The target is a plasmid stabilization system protein from the Bacteroidota/Chlorobiota group.

Target sequence: MNFSIVWSEFAESQLDEIYDYYCGEVGKEFAAKFVKGIINEPNKLLTTPFIGQEEELLKGRKIQYRYLVYKNYKLIYSVDLDNGLIRIADVFDTRQNPPKIRRNK

Starting nanobody binder, numbered sequentially along the chain: EVQLVESGGGLVQPGGSLRLSCAASGFTFSRWGMSWVRQAPGKGLEWIGRIRSNGDAYYNPSLQSLVTISRDNSKNTLYLQMNSLRAEDTATYYCARLSILSPGKDYWGQGTTVTVSS

The predicted pose of the binder on its target:
């Protein structure tokens, strides 16, 4: 089965915010490189879509969510087998309060 | 759908000032950084600057003394203030939500034309 990666509007907005954060804290070159790393992390899912650990804080939702980790960030995703899609739902800093993950519906 | 609509362009005399607006809809404006870009007749695109969701802005160094970008998240509106305008500032001015993922996912307004005539 061949999968494609799609990013939700919310997840993309989080990438935008991460980019701007590191632009202010370090610089544009670092920010671009860092965010590119986040963007590329899900590529491992194209061949092994269930490799990510199940997200315990999102249990009970209709969709089962999993996550990958890149540096201090979690990438929350789901596998849509019917459409062959890996849907990136959120990207957030793992040092934030865990209940904030529920901000993404 | 994402929509960006610029306004405030027109004819202005050299040395004058102009404030452009960009009305945004179809997305959560307060979550996104926004950019201004211009294109002079017969020339390529020139990036003017970008404003973060929190209101901090940064600029093309060659233009930063001439422009100020601001936003009002409660009105879903982006602004470009231009001062001490010169004939070389004649261009079509675009607001944009530029994609971190790829250029194919950029959203652009239709542009508003500024003519500086001496």

All structures and outcomes here are computed predictions, plausible but unconfirmed by measurement.

## Trial 1

Q: Binder Trp32 in CDR1 rests against target Glu9, Glu12, Ser13 and Asp16, and Ile100 in CDR3 against target Tyr19 and Val35. What do W32Y and I100W together do to predicted affinity?

A: They lower it sharply. Tyr32 hydrogen-bonds to the target's Glu9 backbone but leaves Ser13 and Asp16, while Trp100 adds target Ala32. Binder Arg97 loses its salt bridge to Glu9. Either ring could be disturbing the fit.

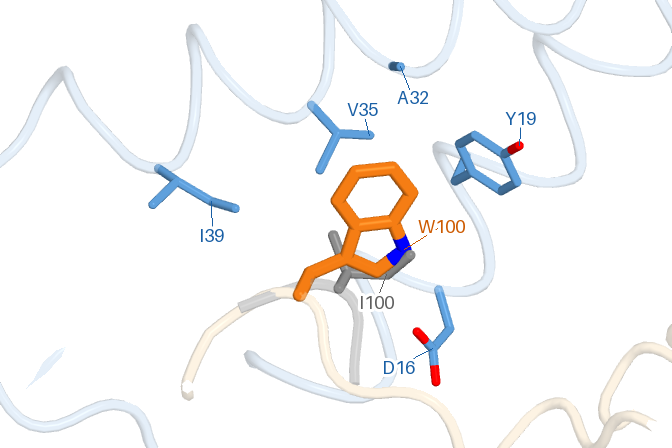
I100W, with the old side chain gray, the new one orange, and target residues including Tyr19, Ala32 and Val35 blue. Only one of the repeated predictions is pictured each time, with dashes for its possible hydrogen bonds; a bond that most other predictions lack is treated as absent in the text.

## Trial 2

Q: The backbone of binder Gly33 hydrogen-bonds to target Asp16, and Arg52 in CDR2 lies against target Asp20. Do G33R and R52L improve complementarity?

A: No, predicted binding worsens greatly, and the variant cannot be placed reliably. Crowding at position 33 or lost positive charge near Asp20 might be responsible.

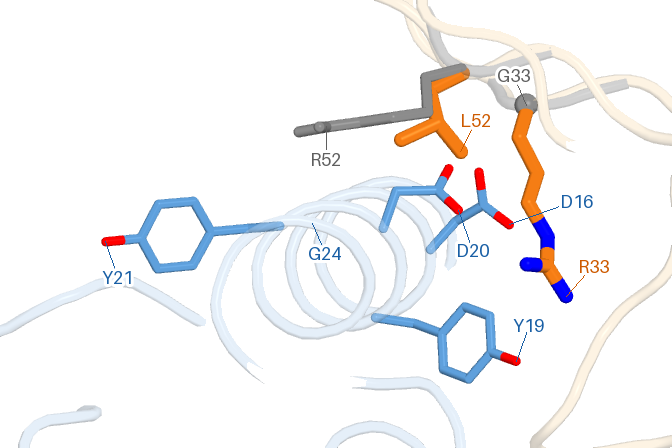
G33R and R52L overlaid on the reference pose, near target Asp16, Tyr19 and Asp20.

## Trial 3

Q: Binder Phe27 in CDR1 grazes target Glu9, while Leu101 in CDR3 nestles among target Trp7, Glu12, Leu15 and Ile39. How should the variant with F27N and L101K rank against the reference, the best design so far, in predicted binding?

A: Far below it, with no dependable bound structure. Burying a charged lysine among mostly nonpolar residues is probably costly, though F27N may contribute.

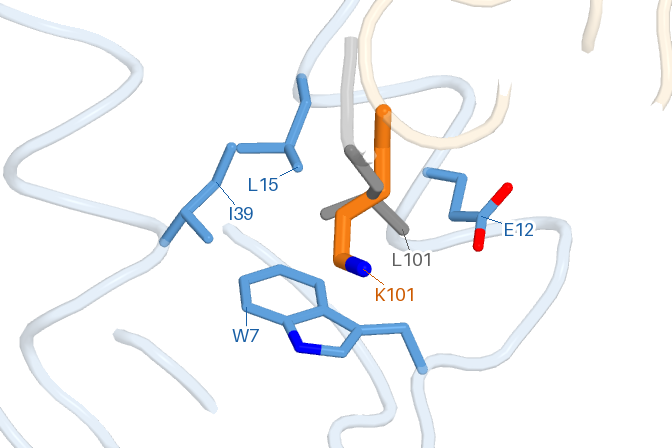
L101K with target Trp7, Glu12, Leu15 and Ile39.

## Trial 4

Q: In the binder's CDR3, Leu98 brushes target Asp16 and Ser99 hydrogen-bonds to target Glu12. What do L98V and S99G do to modelled affinity?

A: They lower it. Val98 still only brushes Asp16, and Gly99 makes no lasting contact. A hydrogen bond is given up with nothing in return, and glycine may also loosen the loop.

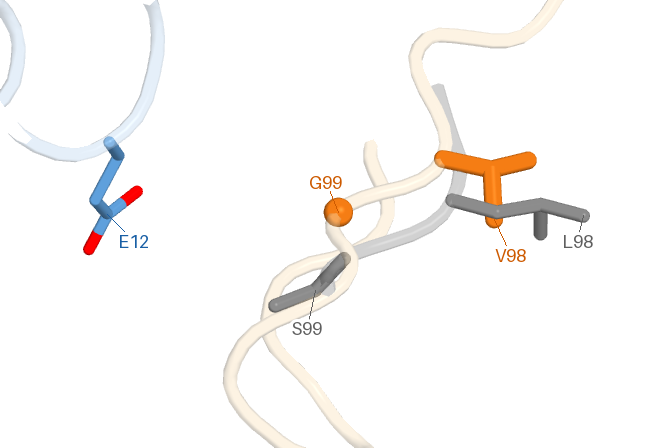
S99G and L98V with target Glu12.

## Trial 5

Q: Binder Tyr58 in CDR2 hydrogen-bonds to target Asp20 and leans on Lys28, while Arg97 in CDR3 pairs with target Glu9. Do Y58F and R97K improve the fit?

A: No, computed binding worsens. Phe58 merely rests against Asp20, Lys97 has no steady partner, and binder Ser99 loses its bond to target Glu12. New polar links from binder Arg52 and Ser53 to target Glu17 apparently fail to compensate. Lysine keeps the charge but may lack arginine's reach.

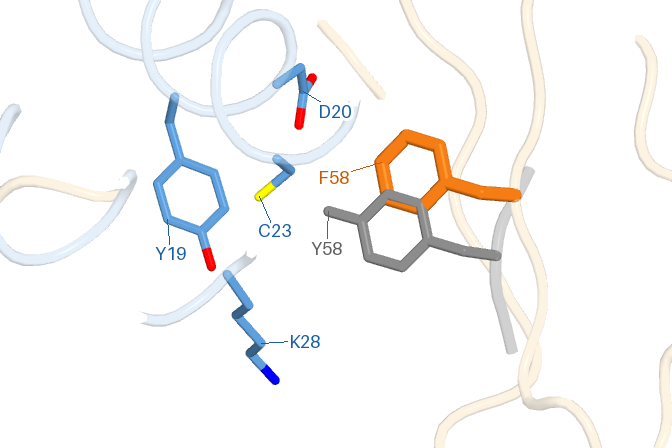
Y58F with target Tyr19, Asp20 and Lys28.

## Trial 6

Q: Binder Phe27 skims target Glu9, and Tyr58 meets target Asp20 and Lys28. Where should the variant with F27L and Y58K rank in predicted binding?

A: Far below the reference, with no trustworthy placement. Lys58 may repel target Lys28, but Phe27 could also matter by supporting the shape of CDR1.

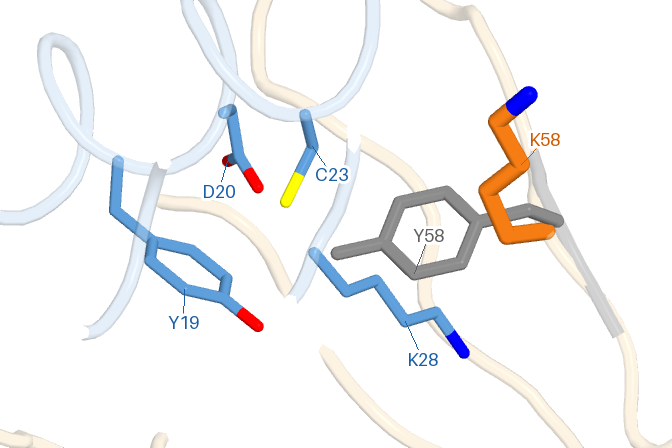
Y58K overlaid on the reference pose, near target Asp20 and Lys28.

## Trial 7

Q: Binder Gly33 holds target Asp16 through a backbone hydrogen bond. What does G33H alone do to expected affinity?

A: It lowers it greatly, leaving no convincing bound arrangement. Together with the G33R variant, this suggests that the backbone approaches the target helix too closely to admit a large side chain.

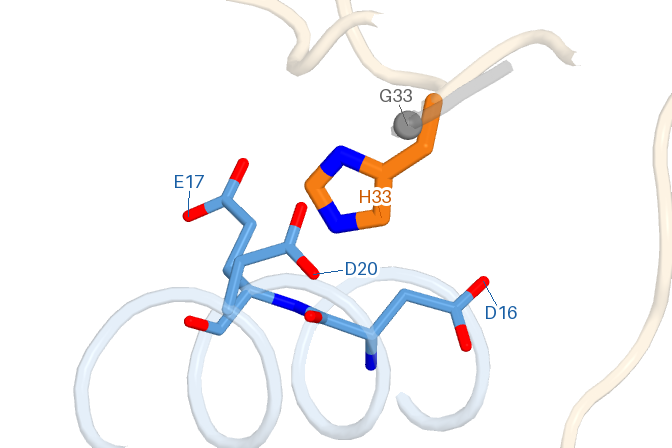
G33H with target Asp16, Glu17 and Asp20.

## Trial 8

Q: Binder Tyr58 hydrogen-bonds to target Asp20 and lies against target Lys28. Does Y58E improve complementarity?

A: Yes, predicted binding improves, and Y58E is carried forward in the new reference. Glu58 forms a salt bridge with Lys28, while binder Arg31 and Ile100 gain contact with target Ser13 and Leu15, respectively. Matching the lysine's charge seems worth more than the old hydrogen bond.

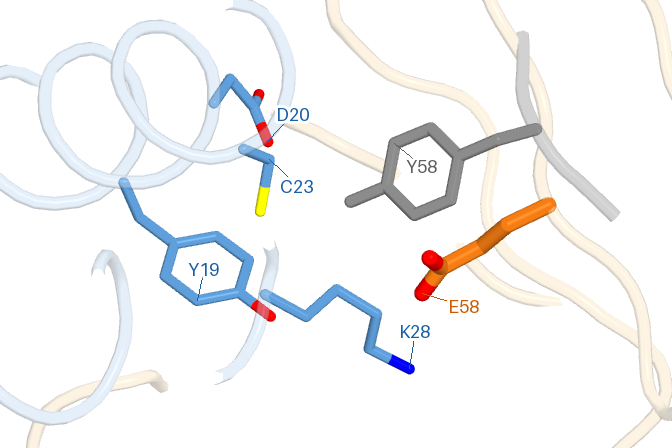
Y58E with target Tyr19, Asp20 and Lys28.

## Trial 9

Q: Binder Arg31 in CDR1 sits against target Phe10 and Ser13. How should the R31Y variant rank in modelled binding?

A: Below the reference. Tyr31 touches target Glu9 and Phe10, and the binder shifts, its Thr28 and Trp32 gaining hydrogen bonds to Glu9. Binder Trp32, Gly33 and Arg50 all lose hold of target Asp16, which probably outweighs those gains.

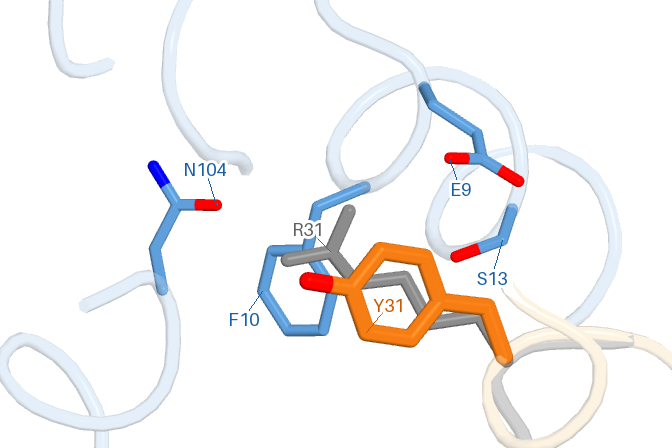
R31Y, with the old binder overlaid on the new pose, near target Glu9, Phe10 and Ser13.

## Trial 10

Q: Binder Arg31 touches target Phe10 and Ser13, and Trp32 spans target Glu9, Glu12, Ser13 and Asp16. What do R31Y and W32F do to predicted affinity?

A: They lower it. Tyr31 adds Glu9, but Phe32 falls short of Asp16. Binder Thr28 gains hydrogen bonds to Glu9, and binder Arg52 a salt bridge to target Asp20. The likely cost is that binder Gly33 releases Asp16 and Arg97 releases Glu9.

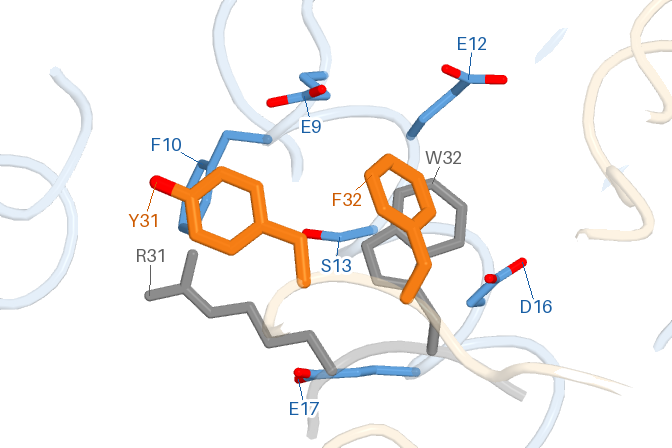
W32F and R31Y with target Glu9, Phe10, Ser13 and Asp16.

## Trial 11

Q: Binder Ser99 hydrogen-bonds to target Glu12. Does S99N improve the fit at the interface?

A: No, modelled binding worsens greatly. Asn99 keeps the bond, but binder Trp32 loses its packing against target Glu9, and Ile100 against target Val35. The longer side chain may displace its neighbours in this reference, though the contacts do not explain so large a drop.

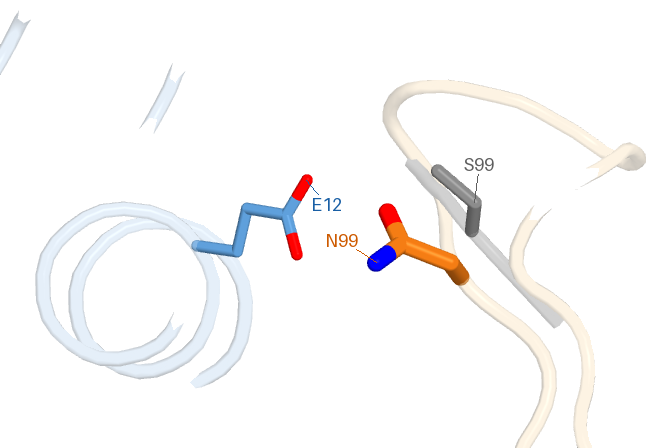
S99N with target Glu12.

## Trial 12

Q: Binder Ile100 fits against target Leu15, Tyr19 and Val35. How should the I100F variant rank in computed binding?

A: Below the reference. Phe100 keeps Tyr19 and Val35 but trades Leu15 for target Asp16. Binder Arg50 and Lys105 newly touch target Tyr19 and Glu12, respectively. A compact, branched side chain probably suits this nonpolar patch better than a ring, consistent with the I100W variant.

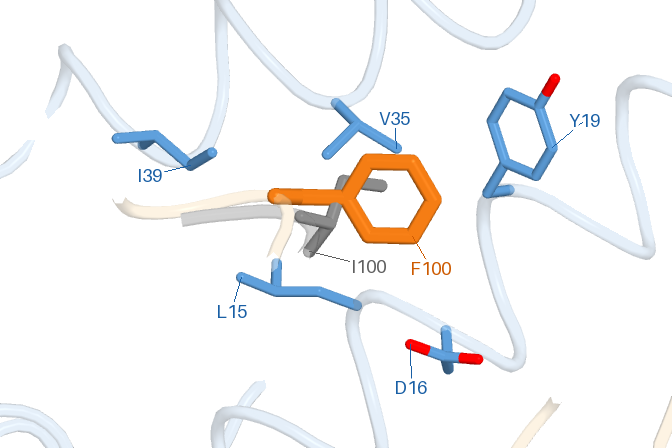
I100F with target Leu15, Asp16, Tyr19 and Val35.

## Trial 13

Q: Binder Leu101 is surrounded by target Trp7, Glu12, Leu15 and Ile39. What does L101Y do to predicted affinity?

A: It lowers it steeply. Tyr101 hydrogen-bonds to Glu12 but loses Trp7, and binder Ser99 loses its own bond to Glu12. As with the lysine variant, the site appears to prefer a wholly nonpolar residue of modest size.

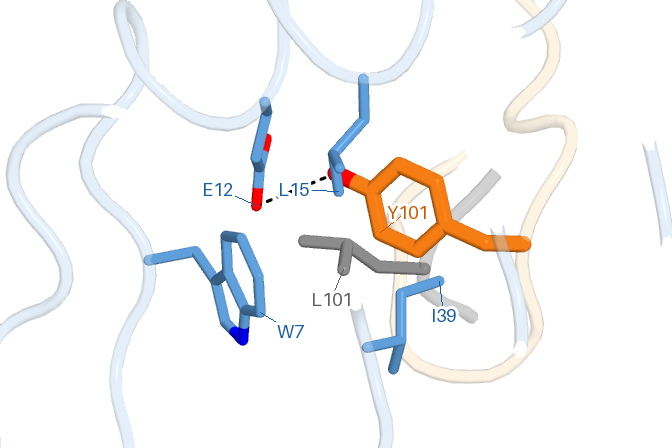
L101Y with target Trp7, Glu12, Leu15 and Ile39.

## Trial 14

Q: Binder Trp32 covers target Glu9, Glu12, Ser13 and Asp16, and Arg52 adjoins target Asp20. Do W32Y and R52L improve complementarity?

A: No, expected binding is far worse, and the binder's position is uncertain. Each substitution has already appeared in another unfavorable pair, but neither has been isolated, so the blame cannot be divided.

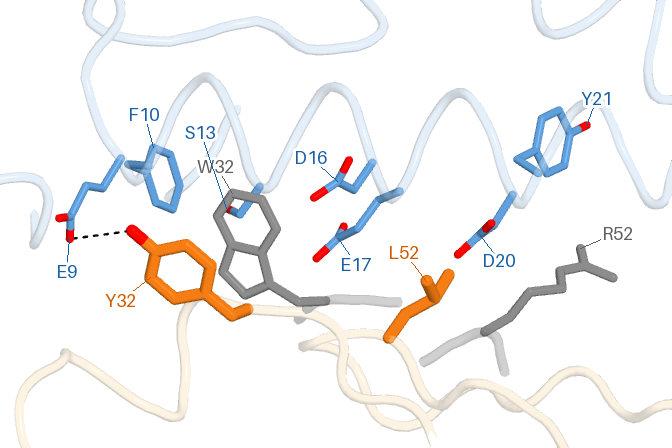
W32Y and R52L with target Glu9, Ser13, Asp16 and Asp20.

## Trial 15

Q: Binder Leu98 makes no consistent target contact in the reference. How should the L98R variant rank in predicted binding?

A: Above the reference, so L98R is kept alongside Y58E. Arg98 forms salt bridges with target Asp16 and Asp20, hydrogen-bonds to the Asp16 backbone and lies against Tyr19. Binder Thr28 and Trp32 gain hydrogen bonds to target Glu9.

The binder also loses the salt bridges from Glu58 to target Lys28 and Arg97 to target Glu9, and the bond from Ser99 to target Glu12. Bringing positive charge to aspartates one helical turn apart apparently outweighs these losses.

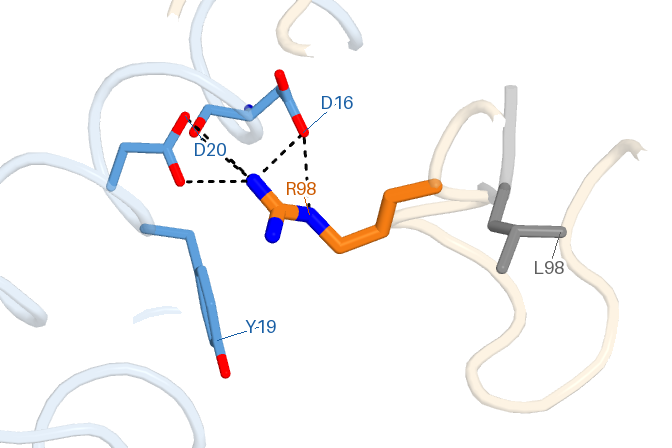
L98R with target Asp16, Tyr19 and Asp20.

## Trial 16

Q: Binder Trp32 now hydrogen-bonds to target Glu9 and touches Glu12, Ser13 and Asp16, while binder Ser99 has no stable target partner. What do W32F and S99N do to modelled affinity?

A: They raise it, and both are kept. Phe32 rests against Glu9, Glu12 and Ser13, and Asn99 just grazes Glu12. Binder Arg31 gains a salt bridge to Glu9, while binder Ile100 loses contact with Glu12.

Earlier, S99N alone and W32F with R31Y fared worse than their reference. Arg98 may have changed what these positions tolerate, or the two substitutions may cooperate; the contacts do not settle which.

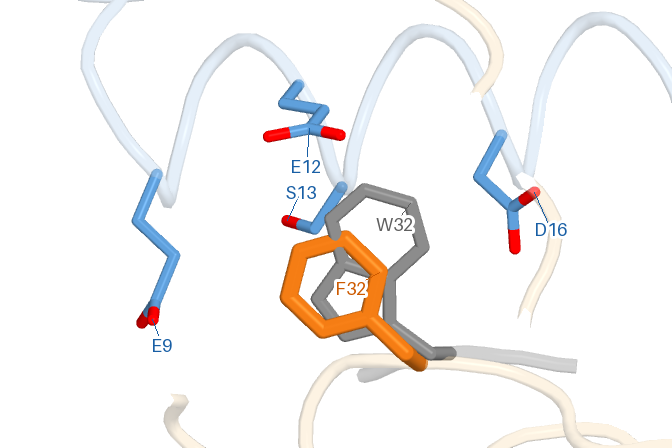
W32F with target Glu9, Glu12, Ser13 and Asp16.

## What this target wants

The best design carries W32F, Y58E, L98R and S99N. Its predicted binding is far better than the starting design's, and its interface is modelled with confidence.

Final sequence: EVQLVESGGGLVQPGGSLRLSCAASGFTFSRFGMSWVRQAPGKGLEWIGRIRSNGDAEYNPSLQSLVTISRDNSKNTLYLQMNSLRAEDTATYYCARRNILSPGKDYWGQGTTVTVSS

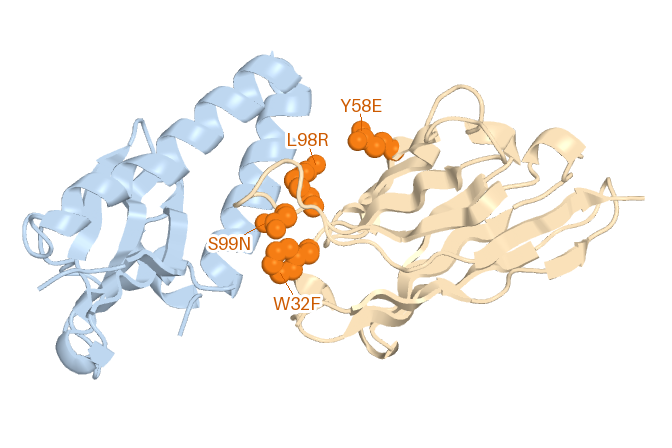
The final complex, with the target pale blue, the binder pale orange and the substituted side chains as orange spheres.

The predictions favor arginines facing the target's acidic helix. Binder Arg50 and Arg98 pair with target Asp16 and Asp20, Arg31 with target Glu9, and Arg97 with target Glu12, while Arg52 lies against target Asp20. Binder position 58, near target Lys28, instead favors glutamate, although that salt bridge does not persist.

They also favor aliphatic side chains in CDR3, with Ile100 against target Leu15, Tyr19 and Val35, and Leu101 against target Trp7, Glu12 and Ile39. In CDR1, Gly33 bonds to target Asp16, Thr28 bonds to target Glu9, and a ring at position 32 lies along the helix. The preferred residues at binder positions 32 and 99 seem to depend on the surrounding sequence.

The predictions disfavor bulk at binder position 33, aromatic rings at 100 or 101, tyrosine at 31, and changes that loosen the hold on target Asp16. Lysine at binder position 58, 97 or 101, tyrosine at 32, and replacing Phe27 or Arg52 also look risky, though that evidence comes only from paired substitutions.